The target was the four-helix bundle copper-binding protein from Christiangramia forsetii.

Target sequence: MRNEKLITALGNCINHCNYCADACLGEDDVQKMVKCIRLDRICAEACAALNQILAVDGAEVTGLVKYCKEICRKCADECSKHETQHCKDCAKACEECERACEEFLA

Starting binder: DDEYVESILEDLKENGASDGLLEFIRSLFRQLRRRGMRELLRQFLSYIRRLMKIVNDADEDDDDDDDDDEDEIDEIIIGLLSIVRQAFQ

Predicted complex (target, then binder):
């Protein structure tokens, strides 16, 4: 499949970001998690949009890949501030996705 | 419309928007025009107009409304990403 490494990383990132955002809402101190939730939701949406457009032959994807790389980095940095397992797993998935975006752009 | 979008992108750049976000917005605009997606282009321009208002109001507002602006910016970005998904279904 064309772009299989990036598509796989995007799919994993989508799942972890969506799971993490929901899990953060269940924490006792949700106020500390607001920025993480915001970035999780934006990152999941960006990755989902990119994953869909990558399947379309002839679509211009470079701008969205650059944006996904940046938002994945921001999401990973924010999730890394928290010690919960869902944040740790999400940060790892976002870092892997950032690397896949960078490799695509090279 | 081209001059309008480019003016907003320049304002966004001056207000710290990343190169990735700017390229995403510019590329989406071009693809919607090129593909003749008039309803989605109308929605895109509505989001861009909201973004322009936030940038202009931020120059004049105090700090009390910053959290609401961040929430609205997030909703605008999500809306733009939703346009991508609808355009390439």
């Amino acid at each position: 499949m064309r772009n299989e490494k990036l598509i796989t990383a995007l799919g994993n990132c989508i799942n972890h970001c969506n799971y993490c955002a929901d899990a953060c809402l269940g924490e006792d101190d949700v106020q500390k998690m607001v920025k993480c939730i915001r970035l999780d939701r934006i990152c999941a949406e960006a990755c989902a949009a990119l994953n869909q457009i990558l399947a379309v032959d002839g679509a211009e994807v470079t701008g969205l890949v650059k944006y996904c790389k940046e938002i994945c980095r921001k999401c990973a940095d924010e999730c890394s501030k928290h010690e919960t397992q869902h944040c740790k797993d999400c940060a790892k998935a976002c870092e892997e996705c950032e690397r896949a975006c960078e490799e695509f752009l090279a | 419309d081209d001059e309008y979008v480019e003016s907003i992108l320049e304002d966004l750049k001056e207000n710290g928007a990343s190169d990735g976000l700017l390229e995403f917005i510019r590329s989406l605009f071009r693809q919607l025009r090129r593909r003749g997606m008039r309803e989605l282009l109308r929605q895109f321009l509505s989001y861009i107009r909201r973004l322009m208002k936030i940038v202009n109001d931020a120059d004049e507002d105090d700090d009390d409304d910053d959290d609401d602006d961040e929430d609205e910016i997030d909703e605008i970005i999500i809306g733009l990403l939703s346009i991508v998904r609808q355009a390439f279904q």

Every structure and outcome here was computed, with effects judged at the predicted interface rather than measured.

## Candidate 1

We begin with R30L and R34Y, which left predicted binding essentially unchanged. On the binder's second helix, R30 had no regular partner and R34 only grazed target E60. Neither replacement engaged the target, and the starting design remained the baseline.

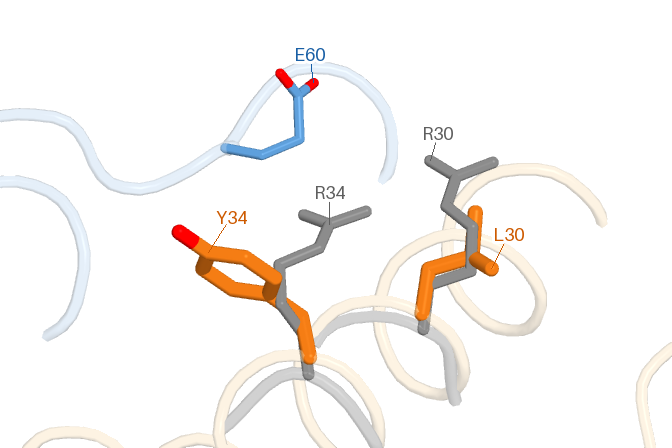
R30L and R34Y near target E60, with old side chains gray, new ones orange and target residues blue. Only one of the repeated predictions is pictured each time, with dashes for its possible hydrogen bonds; the text follows the consensus of the predictions, so the two can differ.

## Candidate 2

With S18V and R85Y, predicted binding was weaker. In a binder loop, valine lacked the hydroxyl needed to keep serine's hydrogen bond to target E70. On the fourth helix, tyrosine retained contact with target A49 and Q52 and reached E45 and A48, but gave up a hydrogen bond to Q52. Either substitution could have been responsible.

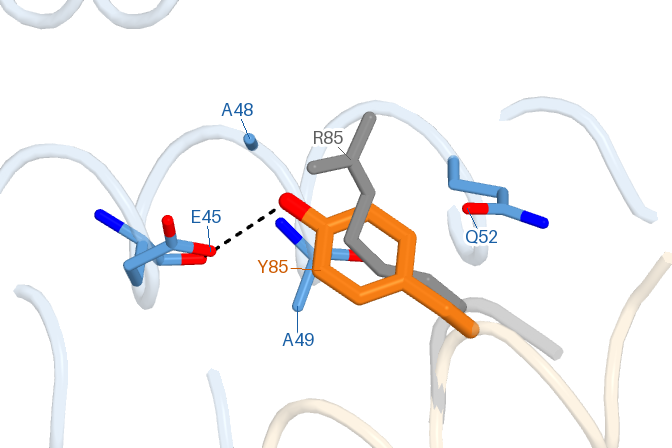
R85Y with target E45, A48, A49 and Q52.

## Candidate 3

L21I and S27P, both in the second helix, brought a large predicted loss. Isoleucine still lay against target Y67, and proline met target E60. However, binder Q31 let go of E60, and binder D74 lost its salt bridge to target R38. Proline cannot donate a backbone hydrogen bond, so it may have distorted the helix.

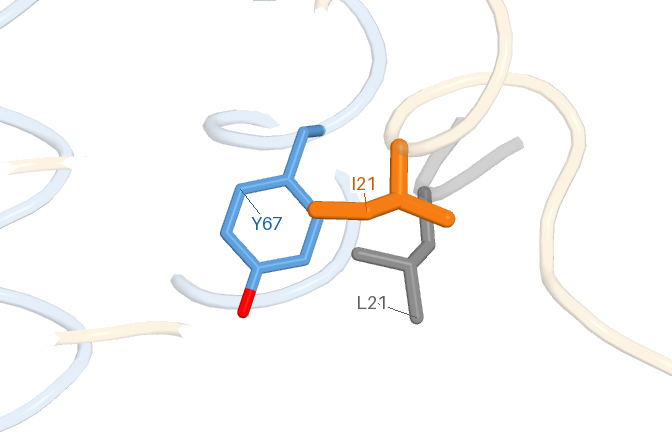
L21I beside target Y67.

## Candidate 4

Next came E23A and L81R, and the modelled interface deteriorated sharply. Binder E23 had formed a salt bridge with target K66, while L81, on the fourth helix, had rested on target E45, A46 and A49. The variant could not be placed reliably. A long, charged arginine plausibly fitted poorly over those alanines.

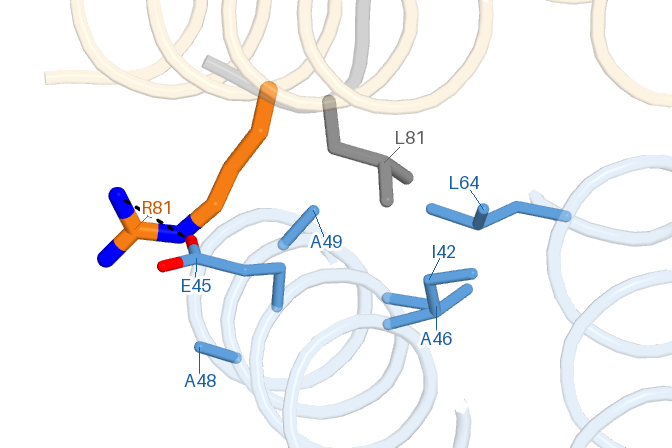
L81R among target I42, E45, A46, A48, A49 and L64.

## Candidate 5

F44A with I77T made little difference to predicted binding, and neither was kept. Position 44, on the binder's third helix, had no lasting target contact. At 77, the smaller threonine kept target Y67 but lost I42. Meanwhile binder R30 and R34 engaged target E60, perhaps compensating.

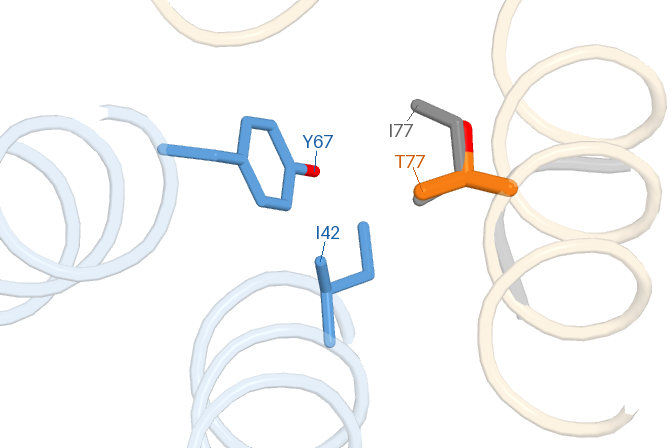
I77T with target I42 and Y67.

## Candidate 6

D74N and V84M produced a predicted gain. On the fourth helix, asparagine stayed against target I42 but gave up the salt bridge to target R38, which paired with binder D67 instead. Valine had touched target A49 and I53; methionine reached I53 and L64. Its longer, flexible side chain may have suited that hydrophobic patch, although neither substitution was tested alone. Both entered the new baseline.

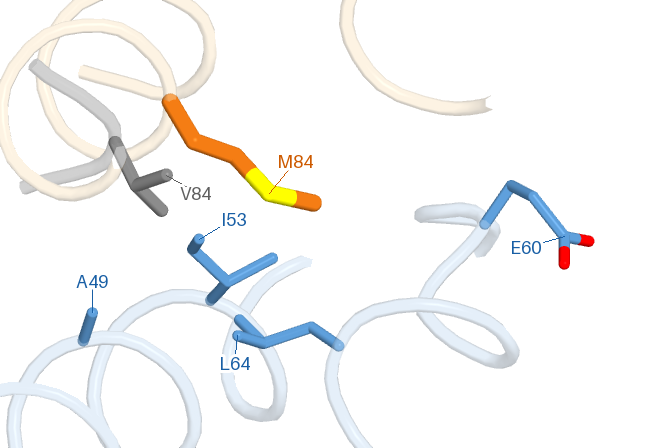
V84M with target A49, I53, E60 and L64.

## Candidate 7

Predicted binding was much weaker with L21F and I77W. Binder L21 and I77 had converged on target Y67 from different helices, with I77 also covering target I42. No dependable arrangement emerged for the variant, and one possible reading is that the aromatic rings overcrowded this shared space.

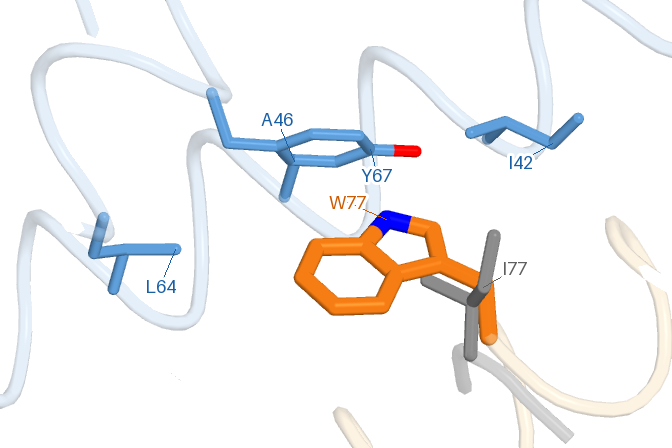
I77W with target I42, A46, L64 and Y67.

## Candidate 8

Q31S and L81I led to a steep predicted loss. The short serine dropped glutamine's hydrogen bond to the backbone of target E60. Isoleucine held target E45 and A46 but lost A49, suggesting that shape mattered even between isomers. Binder D67 also parted from target R38, while binder E75 gained a salt bridge to target R41.

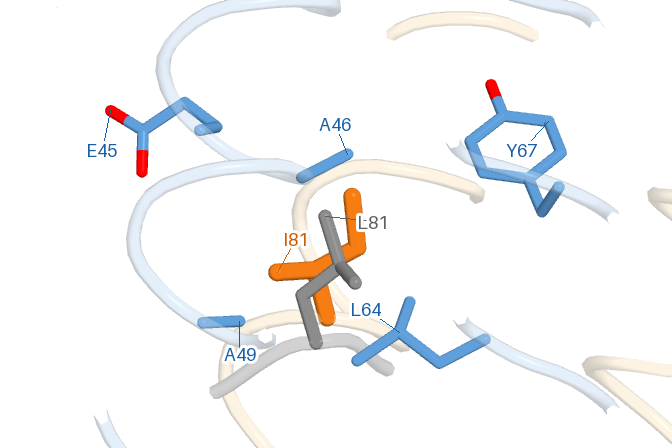
L81I with target E45, A46, A49, L64 and Y67.

## Candidate 9

Under E23M and S27M, the modelled interface deteriorated badly. Both methionines added contact: M23 touched target G63 as well as K66, and M27 lay along target E60 through G63. Binder R85 even gained a salt bridge to target E45. Yet binder Q31 lost its hydrogen bond and D67 its pairing with target R38, which may have outweighed the extra packing.

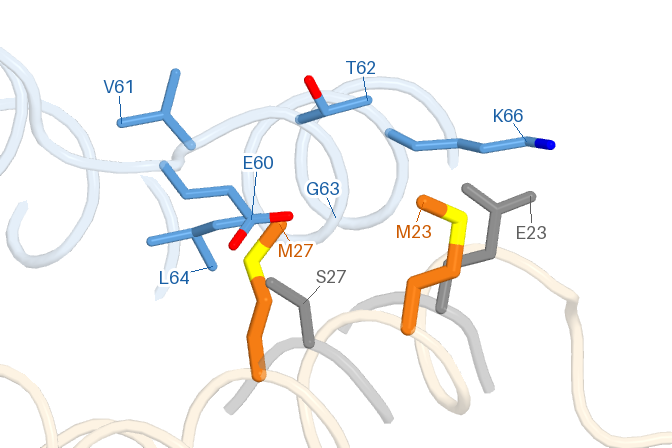
E23M and S27M with target E60 through L64, and K66.

## Candidate 10

The pair E23K and L81E made predicted binding far weaker. With no trustworthy placement of the variant, we have only the old contacts to reason from. Lysine would have faced a like charge in target K66, and glutamate would have approached target E45, where leucine had supplied nonpolar packing.

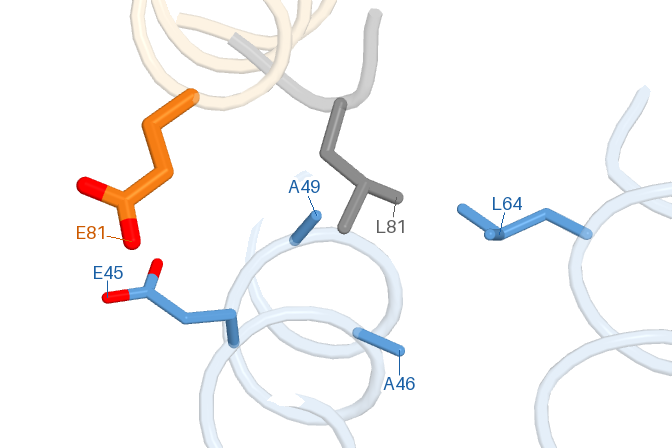
L81E overlaid on the baseline's pose, with target E45, A46, A49 and L64.

## Candidate 11

Q31H together with L81K gave another large predicted loss. The binding geometry was again uncertain, leaving the fate of Q31's bond to target E60 unknown. Arginine, glutamate and lysine at binder position 81 had now all accompanied severe losses. That suggested the site disfavored either charge, though each came with a second substitution.

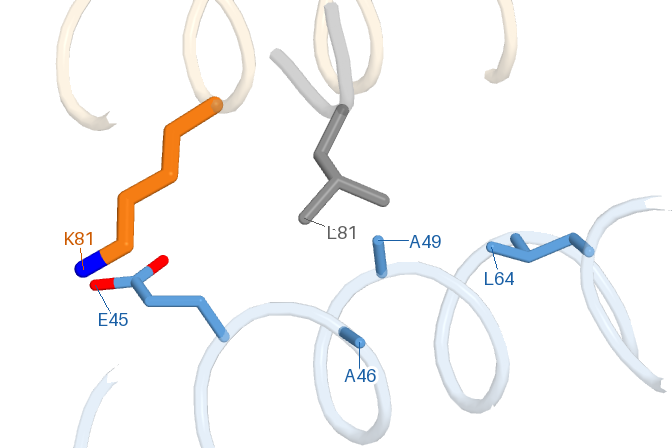
L81K superimposed on the baseline's pose, beside target E45, A46, A49 and L64.

## Candidate 12

Predicted binding held level with R85A and F88W, so the baseline stood. Near the end of the fourth helix, alanine surrendered arginine's packing and its hydrogen bonds to target Q52. Tryptophan kept target I53 and A59, exchanging V56 for G58 and E60. Binder R34 also paired with E60, while E23 left target K66. These effects may have cancelled out.

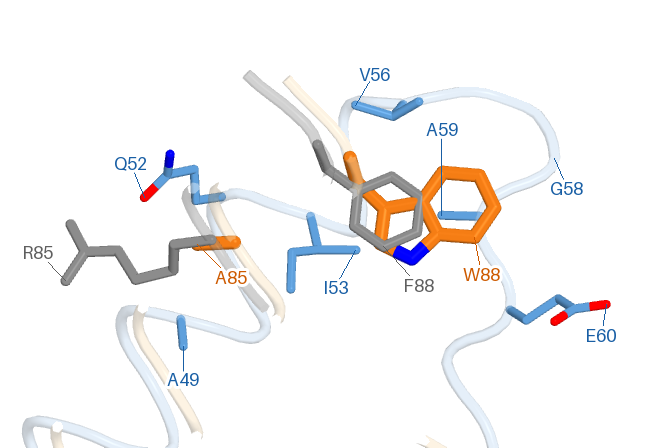
R85A and F88W with target residues including Q52, I53, V56 and A59.

## Candidate 13

Q31Y and E70Y weakened predicted binding. At binder position 70, tyrosine leaned on target R38, which glutamate had only brushed. At 31, tyrosine found no regular partner, and the hydrogen bond to target E60's backbone disappeared. As with serine there, losing that bond was a plausible cause.

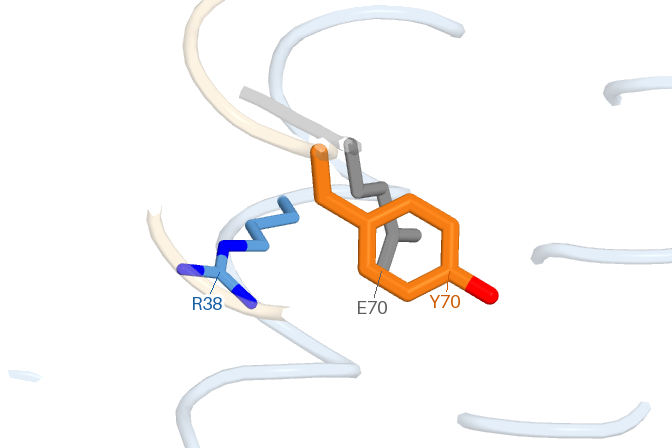
Binder substitution E70Y beside target R38.

## Candidate 14

With S18G and I78V, the modelled interface improved, and both were carried into the baseline. Glycine gave up serine's hydrogen bond to target E70, but neighboring binder D19 made a backbone hydrogen bond there, and binder F24 gained contact with target Y67. Glycine's flexibility may have allowed a loop adjustment that valine had not. At 78, the smaller side chain kept target E45 and released I42.

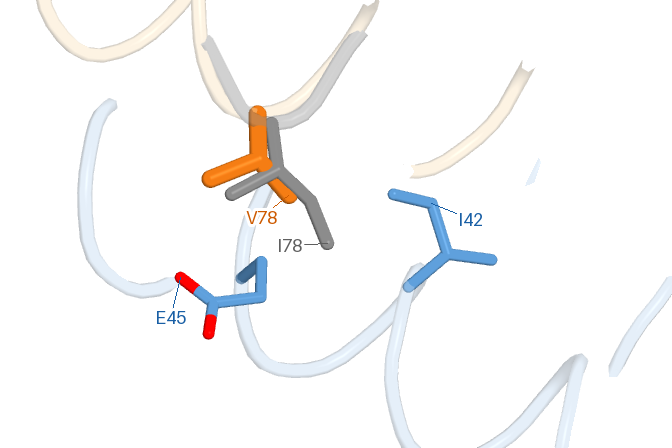
I78V with target I42 and E45.

## Candidate 15

Y47L and F88H yielded no clear predicted change and were set aside. Binder position 47, on the third helix, lacked a consistent target contact before and after. Histidine preserved phenylalanine's contacts with target I53 and A59 but missed V56, while binder R34 formed a salt bridge to target E60.

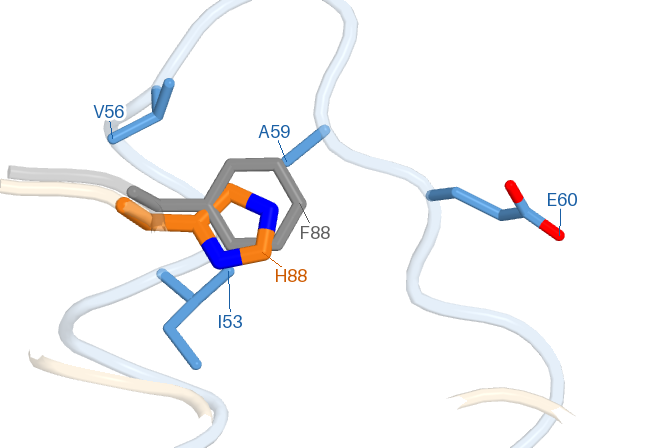
F88H with target I53, V56, A59 and E60.

## Candidate 16

After D19E and I48A, predicted binding was much the same, and the baseline was retained. Binder residue 19 kept its backbone hydrogen bond to target E70, apparently indifferent to the longer side chain. Neither residue at binder position 48 engaged the target persistently.

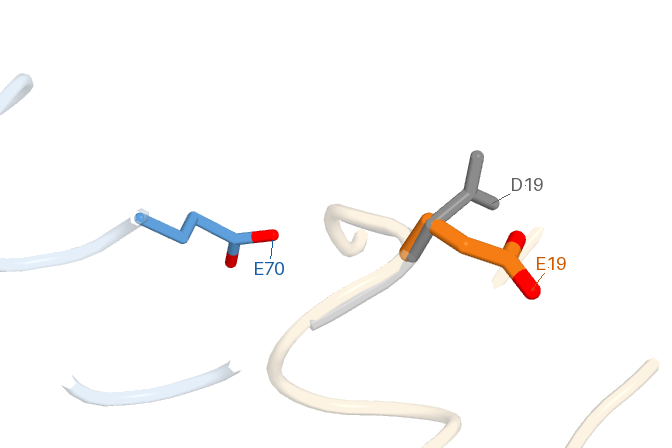
D19E beside target E70.

## Candidate 17

D71I and S82A left the modelled interface about as good as before, and were not adopted. Isoleucine traded a salt bridge with target R38 for packing against it, so that particular charge pair seemed dispensable. Binder position 82 remained uninvolved. Elsewhere, binder E70 slipped off R38 and R85 reached target A48.

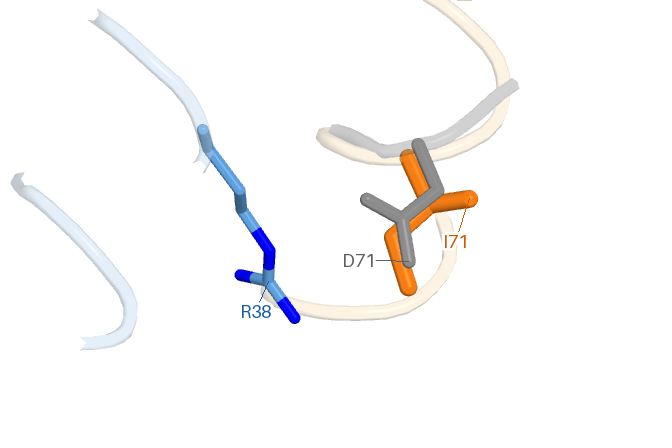
D71I beside target R38.

## Candidate 18

For G20A and E70G, the predicted loss was large. Alanine pressed against target K66 and E70 in place of glycine's backbone hydrogen bond, while glycine at binder position 70 abandoned target R38. Binder D19 lost its hydrogen bond, and F24 and Q31 lost packing on target Y67 and E60 respectively, although E23 regained its salt bridge. The added methyl may have displaced the second helix, or glycine may have loosened the fourth.

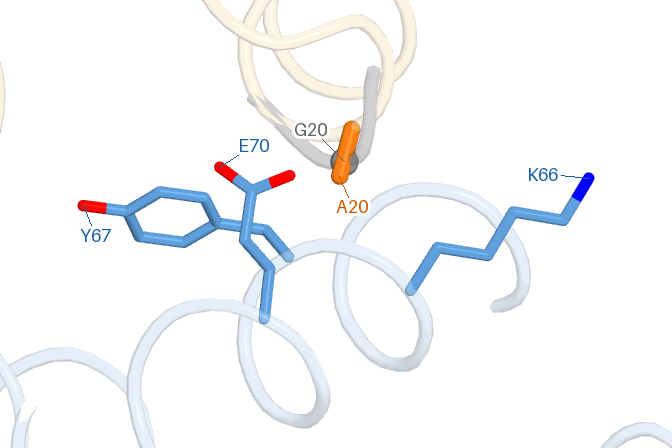
G20A with target K66, Y67 and E70.

## What the predictions favored

Candidate 14 was the best design, carrying S18G, D74N, I78V and V84M. Its predicted binding was far stronger than the starting binder's, and its interface was modelled with confidence.

Final binder: DDEYVESILEDLKENGAGDGLLEFIRSLFRQLRRRGMRELLRQFLSYIRRLMKIVNDADEDDDDDDDDDEDEINEIIVGLLSIMRQAFQ

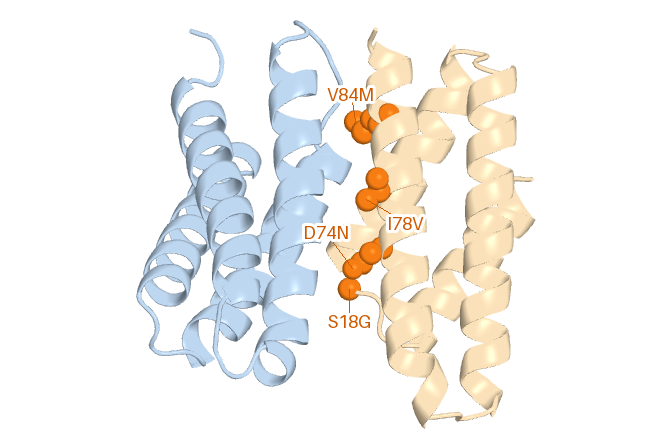
The final complex, with the target pale blue, the binder pale orange and side chains changed from the start as orange spheres.

So what did this target want? The predictions favored a nonpolar center: binder L21, F24 and I77 around target Y67, leucine at 81 over target A46 and A49, and methionine at 84 reaching target I53 and L64. Asparagine at 74 and valine at 78 sat alongside, on target I42 and E45. At binder position 88, several aromatic rings appeared acceptable.

Around that center, they favored glycines at binder positions 18 and 20, near the backbone hydrogen bonds to target E70, and glutamine at 31 to reach target E60's backbone. Acidic binder residues surrounded target R38, though individual salt bridges seemed replaceable.

The predictions argued against charge or altered branching at binder position 81, bulky rings at 21 and 77, proline or methionine at 27, and replacing Q31 or G20. Because the substitutions always came in pairs, each of these single-position preferences remains an inference.